Mutating a nanobody against ribosomal protein bL21

The surface this nanobody covers on bL21, a protein of the bacterial large ribosomal subunit, is made mostly of beta strands, with hydrophobic side chains lying among charged and polar ones. Every structure here is computed, and every effect on binding is a prediction from the modelled interface, not a measurement.

The target sequence is MFAIVKTGGKQYRVEPGLKLRVEKLAAEPGSQVELPVLLLGGEGTRVGTPFVEGAKVVAEVLAHGRGKKITISKFKAKVQYRRKKGHRQPYTEILIKEIQG

The starting nanobody is QVQLVESGGGLVQAGGSLRLSCAASGYTGSIFAMGWFRQAPGKEREGVAAMKISTGYRLYADSVKGRFTISRDKGKNTVYLQMDSLKPEDTATYYCAAFADKPGGELDTQWGQGTQVTVSS

Residues are numbered sequentially along each chain, not by an antibody scheme. Mutations are always in the binder, whose three binding loops are CDR1, CDR2 and CDR3. Each mutant is built on the best design so far, compared with it, and carried forward only if it is predicted to do better.

The mutant with tyrosine in place of both Arg58 and Glu106 shows greatly reduced predicted binding. In the starting design, Arg58 in CDR2 makes no consistent contact, while Glu106 in CDR3 rests against the target's Lys10 and Tyr12. The mutant cannot be placed reliably on the target, so no new contacts explain the loss.

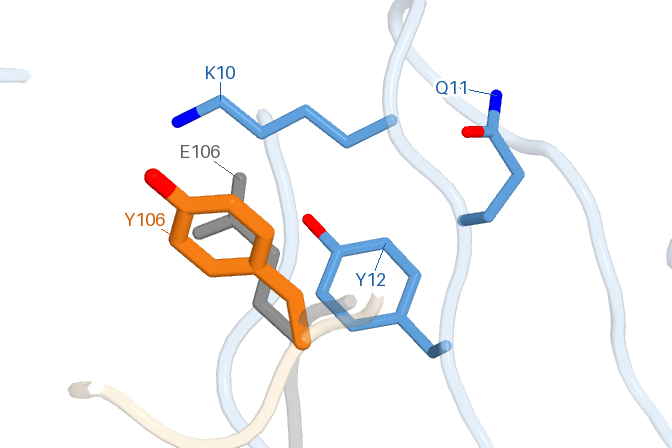
Tyrosine (orange) in place of Glu106 (gray), beside the target's Lys10, Gln11 and Tyr12 (blue). In every panel, a dashed line is a polar contact in that particular model; some don't hold up in repeat predictions, and the text doesn't count them.

With leucine in place of Tyr57 and tryptophan in place of Phe99, predicted binding improves. In CDR2, position 57 trades the target's Gly42 and Arg46 for Gly41 and Thr45. In CDR3, the larger ring at 99 keeps the target's Ile4, reaches Leu39 and hydrogen bonds to Gln11, something a phenylalanine side chain cannot do. The binder also shifts, and its Lys52 gives up a salt bridge to the target's Glu43 while meeting Phe2. Either mutation could be responsible, and both are kept.

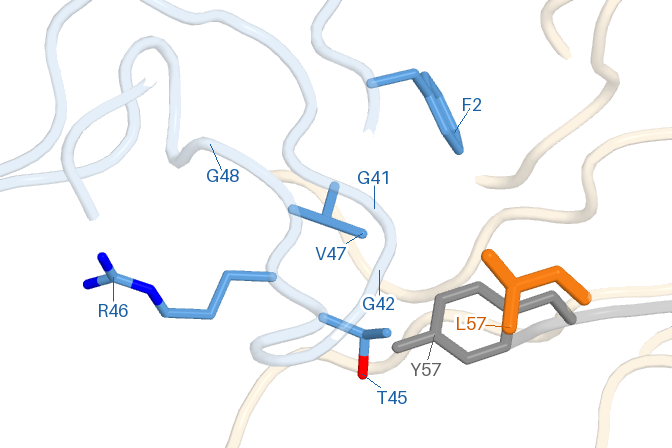
Leucine in place of Tyr57, near the target's Gly41, Gly42, Thr45 and Arg46.

Checked computationally, methionine in place of Phe32 with tyrosine in place of Glu106 looks like a large downgrade. Phe32 in CDR1 normally sits against the target's Phe2, Ile4 and Arg13, and Glu106 against its Lys10 and Tyr12. No trustworthy arrangement of the complex emerges, and the two effects cannot be separated.

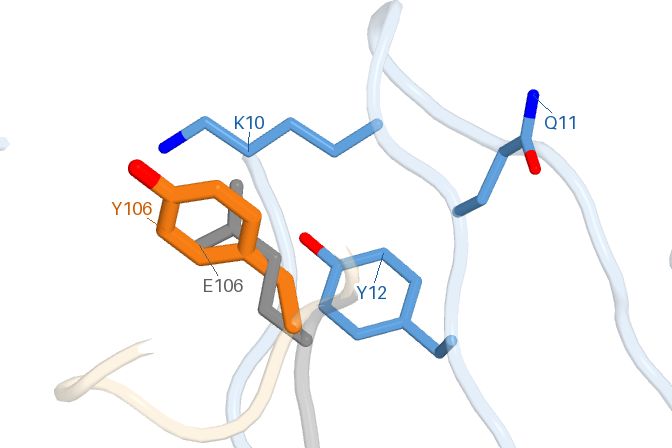
Tyrosine in place of Glu106, with the target's Lys10, Gln11 and Tyr12.

The mutant with tyrosine in place of Phe32 and glutamine in place of Asp101 shows reduced binding in the model. Tyrosine keeps the old ring's neighbours. At 101 in CDR3, a salt bridge to the target's Arg13 becomes a hydrogen bond, and the binder's Trp99 loses the target's Leu39. Giving up the charge pair is a plausible cost, though it is not tested alone.

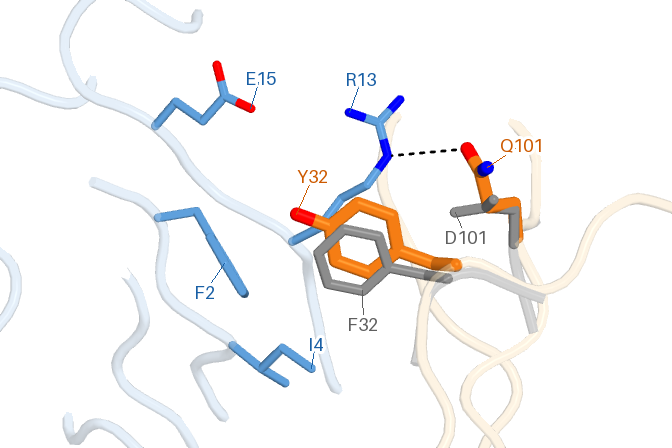
Tyrosine in place of Phe32 and glutamine in place of Asp101, near the target's Phe2, Ile4 and Arg13.

With glutamate in place of Arg58, predicted binding remains comparable. Either residue only grazes the target's Thr45, which probably explains why reversing the charge matters so little. The best design so far is unchanged.

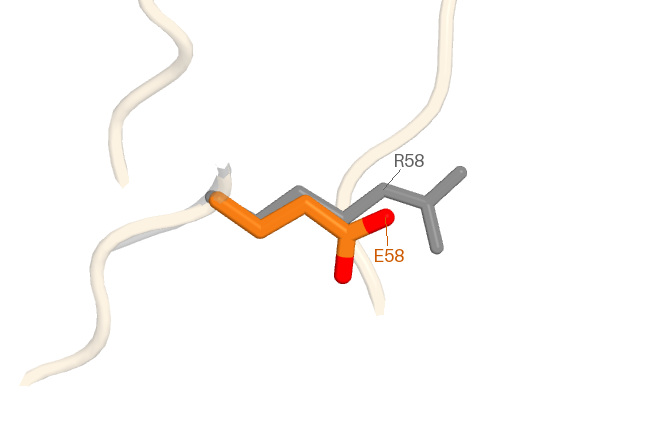
Glutamate in place of Arg58, with no target residue near enough to draw.

In the model, glutamate in place of Arg58 with tyrosine in place of Gly105 looks like an upgrade. Position 105 in CDR3 keeps its backbone hydrogen bond to the target's Arg13 and now lays a ring against Leu18 and Leu20. The binder's Glu106 also gains a salt bridge to the target's Lys10. Since Glu58 alone makes little difference, the gain probably comes from tyrosine covering hydrophobic surface that glycine cannot reach. Both mutations carry forward.

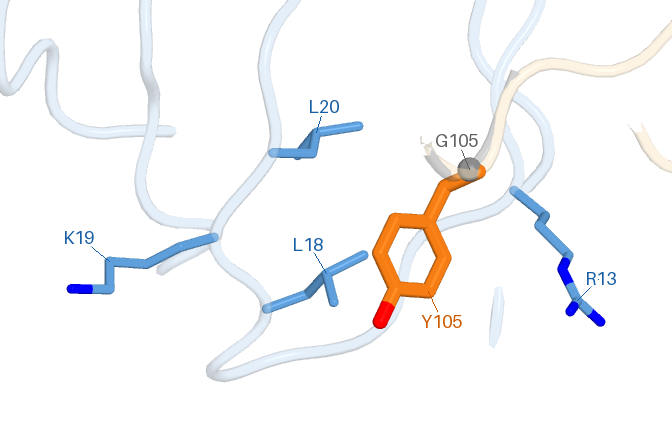
Tyrosine in place of Gly105, beside the target's Arg13, Leu18 and Leu20.

The mutant with tyrosine in place of Phe32 and isoleucine in place of Tyr105 shows sharply reduced predicted binding. Its position on the target is uncertain. Isoleucine branches close to the backbone and may fit poorly where the flat ring meets the target's Leu18 and Leu20, but Tyr32 could also contribute.

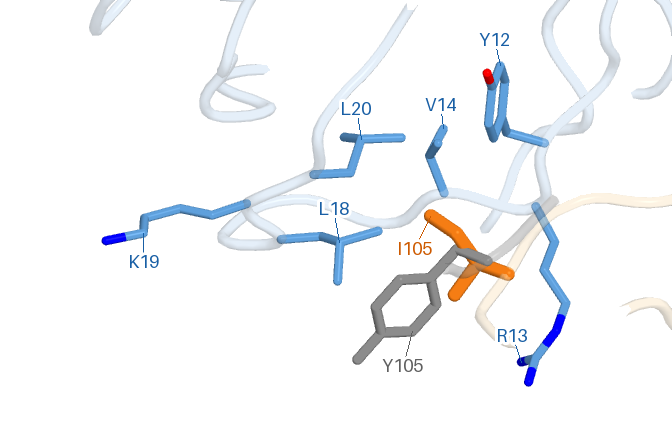
Isoleucine in place of Tyr105, near the target's Arg13, Leu18 and Leu20.

With aspartate in place of Leu59, computed binding deteriorates severely. This CDR2 leucine touches the target's Leu39, Thr45 and Val47, whereas aspartate retains only Thr45. A short, charged side chain seems a poor match for this largely nonpolar patch.

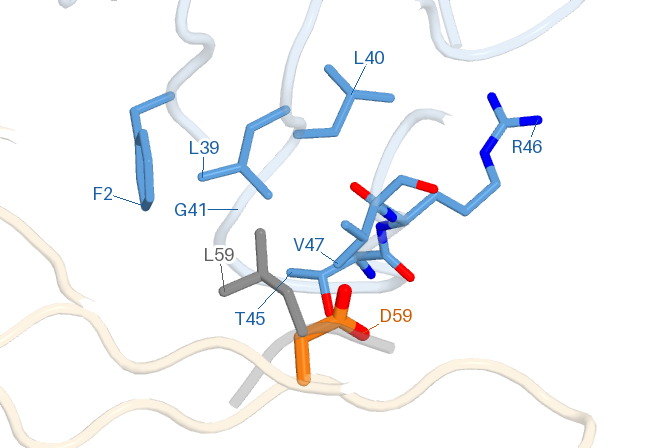
Aspartate in place of Leu59, near the target's Leu39, Thr45 and Val47.

Checked computationally, valine in place of Ala33 looks like an upgrade. The CDR1 alanine has no lasting contact, but valine reaches the target's Phe2, suggesting that its extra methyl groups fill a small hydrophobic gap. The binder's Leu59 also meets the target's Gly41, while its Lys52 comes near the target's similarly charged Arg13. This becomes the best design so far.

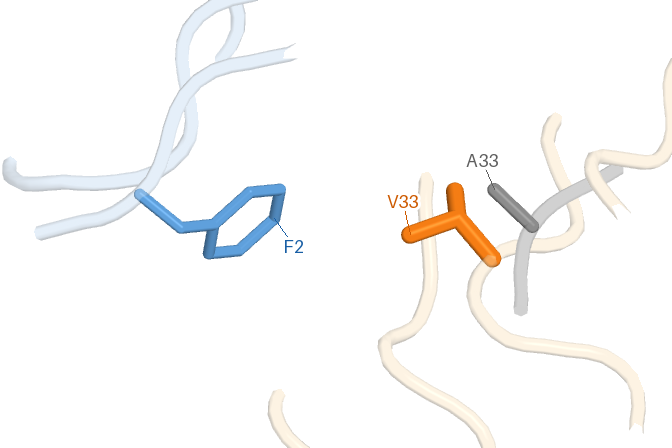
Valine in place of Ala33, beside the target's Phe2.

The mutant with asparagine in place of Leu107 and proline in place of Thr109 shows much weaker predicted binding. In CDR3, position 107 keeps its backbone hydrogen bond to the target's Gln11 but loses its packing against Ile4, Gln11, Tyr12 and Arg13. Proline touches that glutamine without threonine's hydrogen bond. The binder shifts, and its Tyr105 loses the backbone bond to the target's Arg13, so the damage appears to spread along the loop.

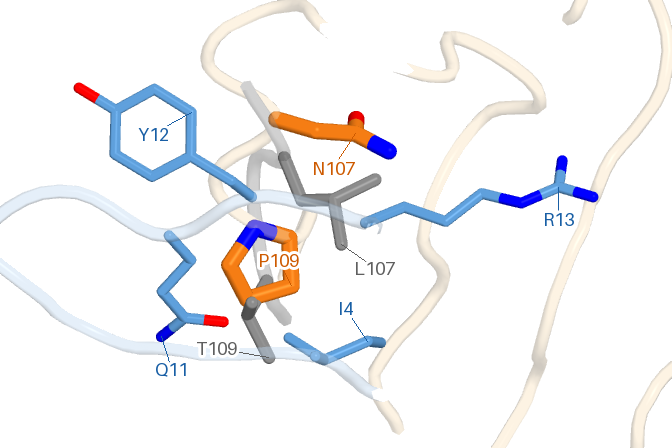
Asparagine in place of Leu107 and proline in place of Thr109, with the target's Ile4, Gln11, Tyr12 and Arg13.

With tryptophan in place of Tyr105 and tyrosine in place of Glu106, modelled binding deteriorates greatly. Both positions keep their target partners, so the contacts do not explain it. Tyr106 again accompanies a large loss, perhaps because the target's Lys10 prefers an acidic neighbour, but that mutation is not isolated.

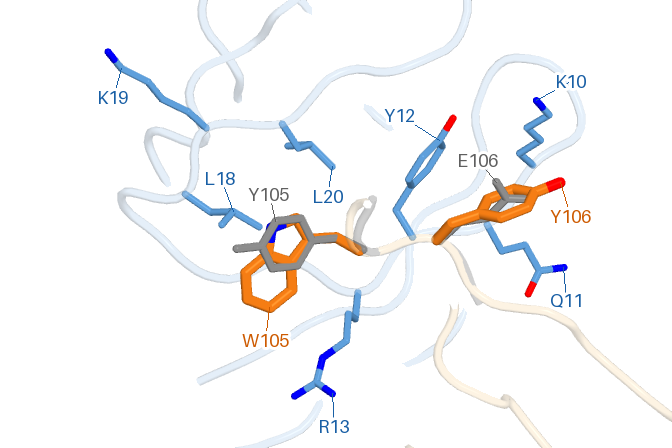
Tryptophan in place of Tyr105 and tyrosine in place of Glu106, near the target's Lys10, Tyr12, Leu18 and Leu20.

In the model, tyrosine in place of Phe32 with glutamate in place of Trp99 looks like a major downgrade. No dependable complex is predicted. A likely contributor is the exchange of a broad ring for a charge beside the target's hydrophobic Ile4 and Leu39.

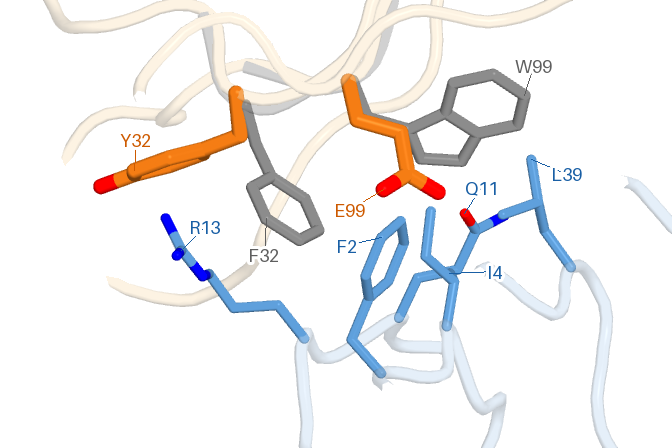
Glutamate in place of Trp99 and tyrosine in place of Phe32, overlaid on the earlier design's pose near the target's Phe2, Ile4 and Leu39.

The mutant with threonine in place of Glu106 and histidine in place of Leu107 shows far weaker predicted binding. The original pair lies along the target's strand from Lys10 to Arg13, and the mutant finds no convincing placement. Losing the charge, the hydrophobic packing or both may be responsible.

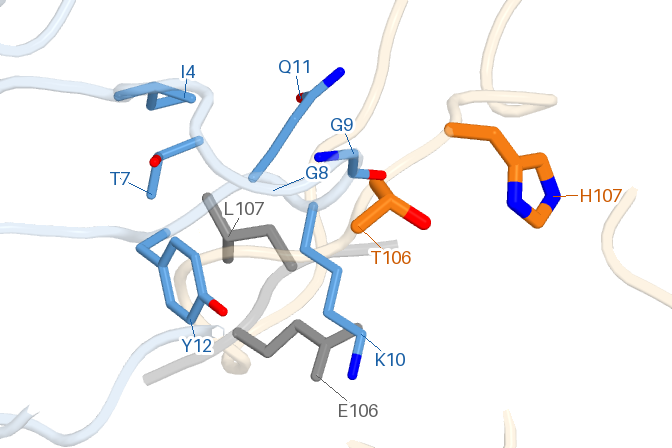
Threonine in place of Glu106 and histidine in place of Leu107, overlaid on the earlier design's pose near the target's Ile4, Lys10 and Tyr12.

With tyrosine in place of Phe32 and glutamate in place of Leu59, predicted binding deteriorates. The ring at 32 keeps its partners. Leu59 by now touches the target's Phe2, Gly41 and Thr45, but glutamate holds only Thr45, through packing and a hydrogen bond. Lost nonpolar contact is again a reasonable explanation.

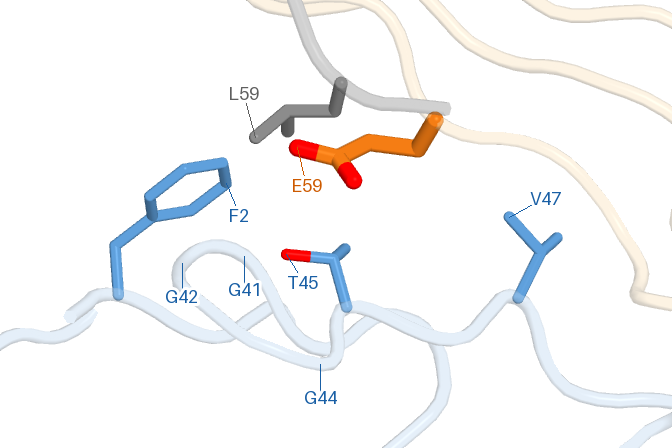
Glutamate in place of Leu59, near the target's Phe2, Gly41 and Thr45.

Checked computationally, tryptophan in place of Phe32 with serine in place of Gly104 looks like a downgrade. Position 104 in CDR3 only skims the target's Tyr12, Leu20 and Arg21 either way. Tryptophan keeps phenylalanine's partners, but the binder's Val33 loses the target's Phe2, possibly because the larger ring displaces it.

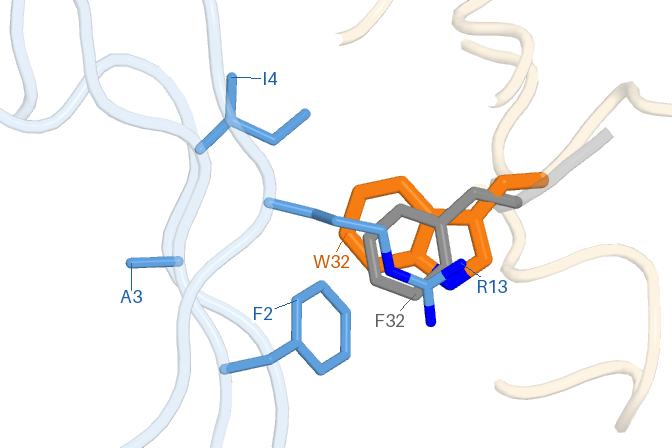
Tryptophan in place of Phe32, beside the target's Phe2, Ile4 and Arg13.

The mutant with alanine in place of Gly104 and lysine in place of Tyr105 shows reduced predicted binding. Alanine merely brushes the target's Tyr12. Lysine preserves the backbone hydrogen bond, but loses the target's Leu20 and brings a positive charge close to Arg13, both plausible penalties.

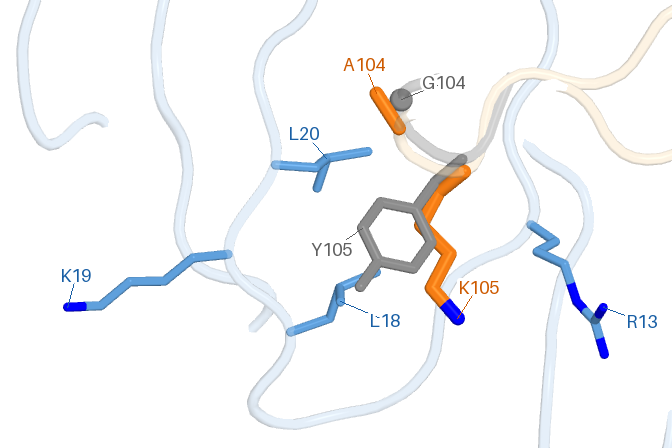
Alanine in place of Gly104 and lysine in place of Tyr105, near the target's Arg13, Leu18 and Leu20.

With aspartate in place of Tyr105, computed binding deteriorates sharply. An acid might seem suited to the target's Arg13, yet aspartate loses both the backbone bond and the packing there, along with Leu18. It keeps the target's Leu20 and bonds to the backbone of Arg21, apparently a poor exchange.

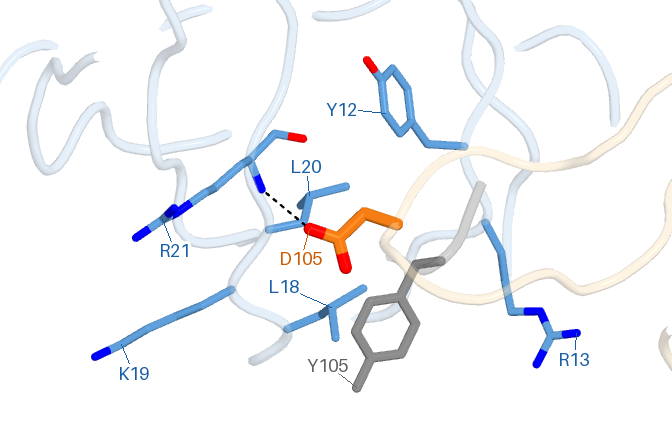
Aspartate in place of Tyr105, near the target's Arg13, Leu18, Leu20 and Arg21.

In the model, arginine in place of Leu59 looks like a large downgrade. Arginine leaves the target's Phe2, Gly41 and Thr45 to touch Val47 and hydrogen bond to the backbone of Gly42. A positive charge seems no better a substitute for leucine's fit than a negative one.

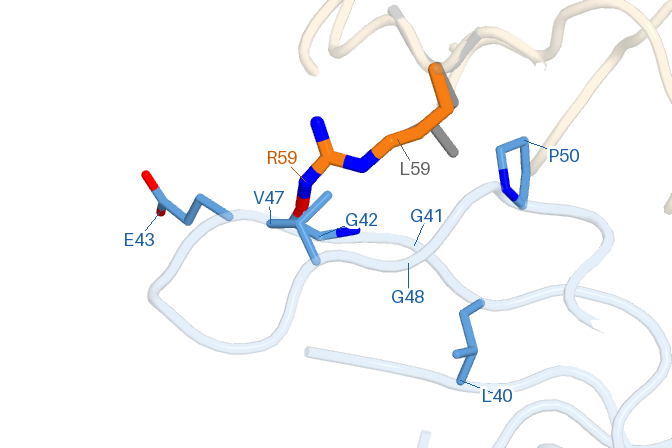
Arginine in place of Leu59, with the old binder overlaid on the new pose near the target's Gly41, Gly42 and Val47.

The mutant with tryptophan in place of Phe32 and alanine in place of Leu59 shows greatly reduced predicted binding. Tryptophan retains the target's Phe2, Ile4 and Arg13, but alanine scarcely reaches the stretch from Leu40 to Val47, and the binder shifts. Position 59 may need bulk as well as hydrophobicity, although Trp32 could share the blame.

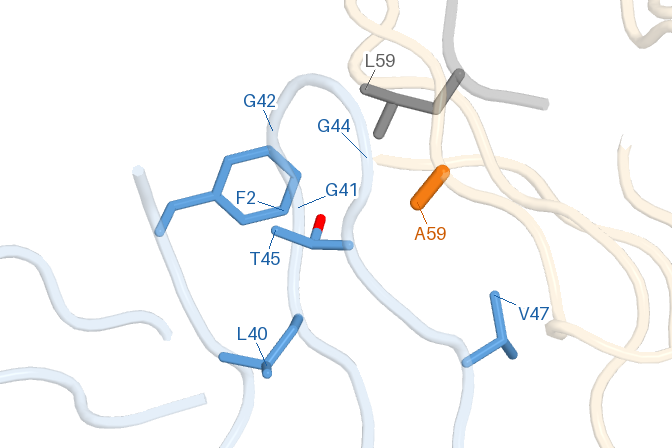
Alanine in place of Leu59, near the target's Phe2, Gly41, Thr45 and Val47.

The best design overall carries valine in place of Ala33, leucine in place of Tyr57, glutamate in place of Arg58, tryptophan in place of Phe99 and tyrosine in place of Gly105. It is predicted to bind far better than the starting nanobody, and its interface is modelled with confidence.

Its sequence is QVQLVESGGGLVQAGGSLRLSCAASGYTGSIFVMGWFRQAPGKEREGVAAMKISTGLELYADSVKGRFTISRDKGKNTVYLQMDSLKPEDTATYYCAAWADKPGYELDTQWGQGTQVTVSS

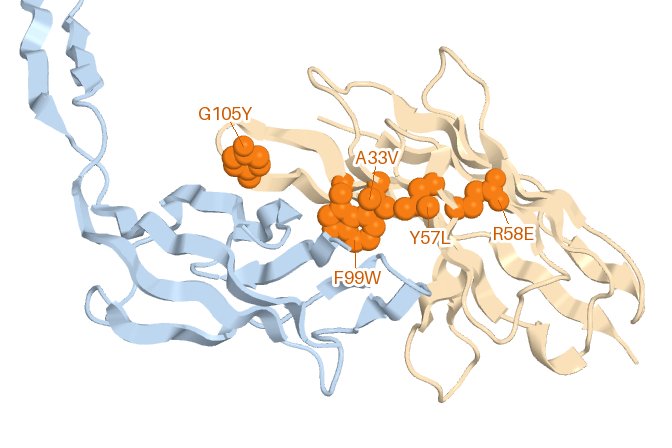
The final complex, with the target pale blue, the binder pale orange and the side chains that differ from the start as orange spheres.

The predictions favor a binder that covers the target's Phe2, Ile4 and Leu39 with well-fitted hydrophobic side chains, here Phe32, Val33, Leu59, Trp99 and Leu107. They also favor tyrosine at binder position 105, over the target's Leu18 and Leu20. The evidence is cleanest for Val33, Leu59 and Tyr105, where single mutations isolate the effect. The other preferences are inferred from paired changes.

Around that core, the favored design pairs the backbones of its residues 105 and 107 with the target's Arg13 and Gln11. It keeps acidic Asp101 and Glu106 beside the target's Arg13 and Lys10, and offers hydrogen bonds from Trp99 and Thr109 to the target's Gln11. Binder position 58 tolerates either charge.

The predictions disfavor charged side chains at binder positions 59 and 105 and, less certainly, an acid at 99, polar residues at 107, tyrosine at 106 and the tested replacements for Phe32. Extra bulk appears to help where it reaches uncovered hydrophobic surface, but a larger ring that only repeats existing contacts brings no predicted gain in these mutants.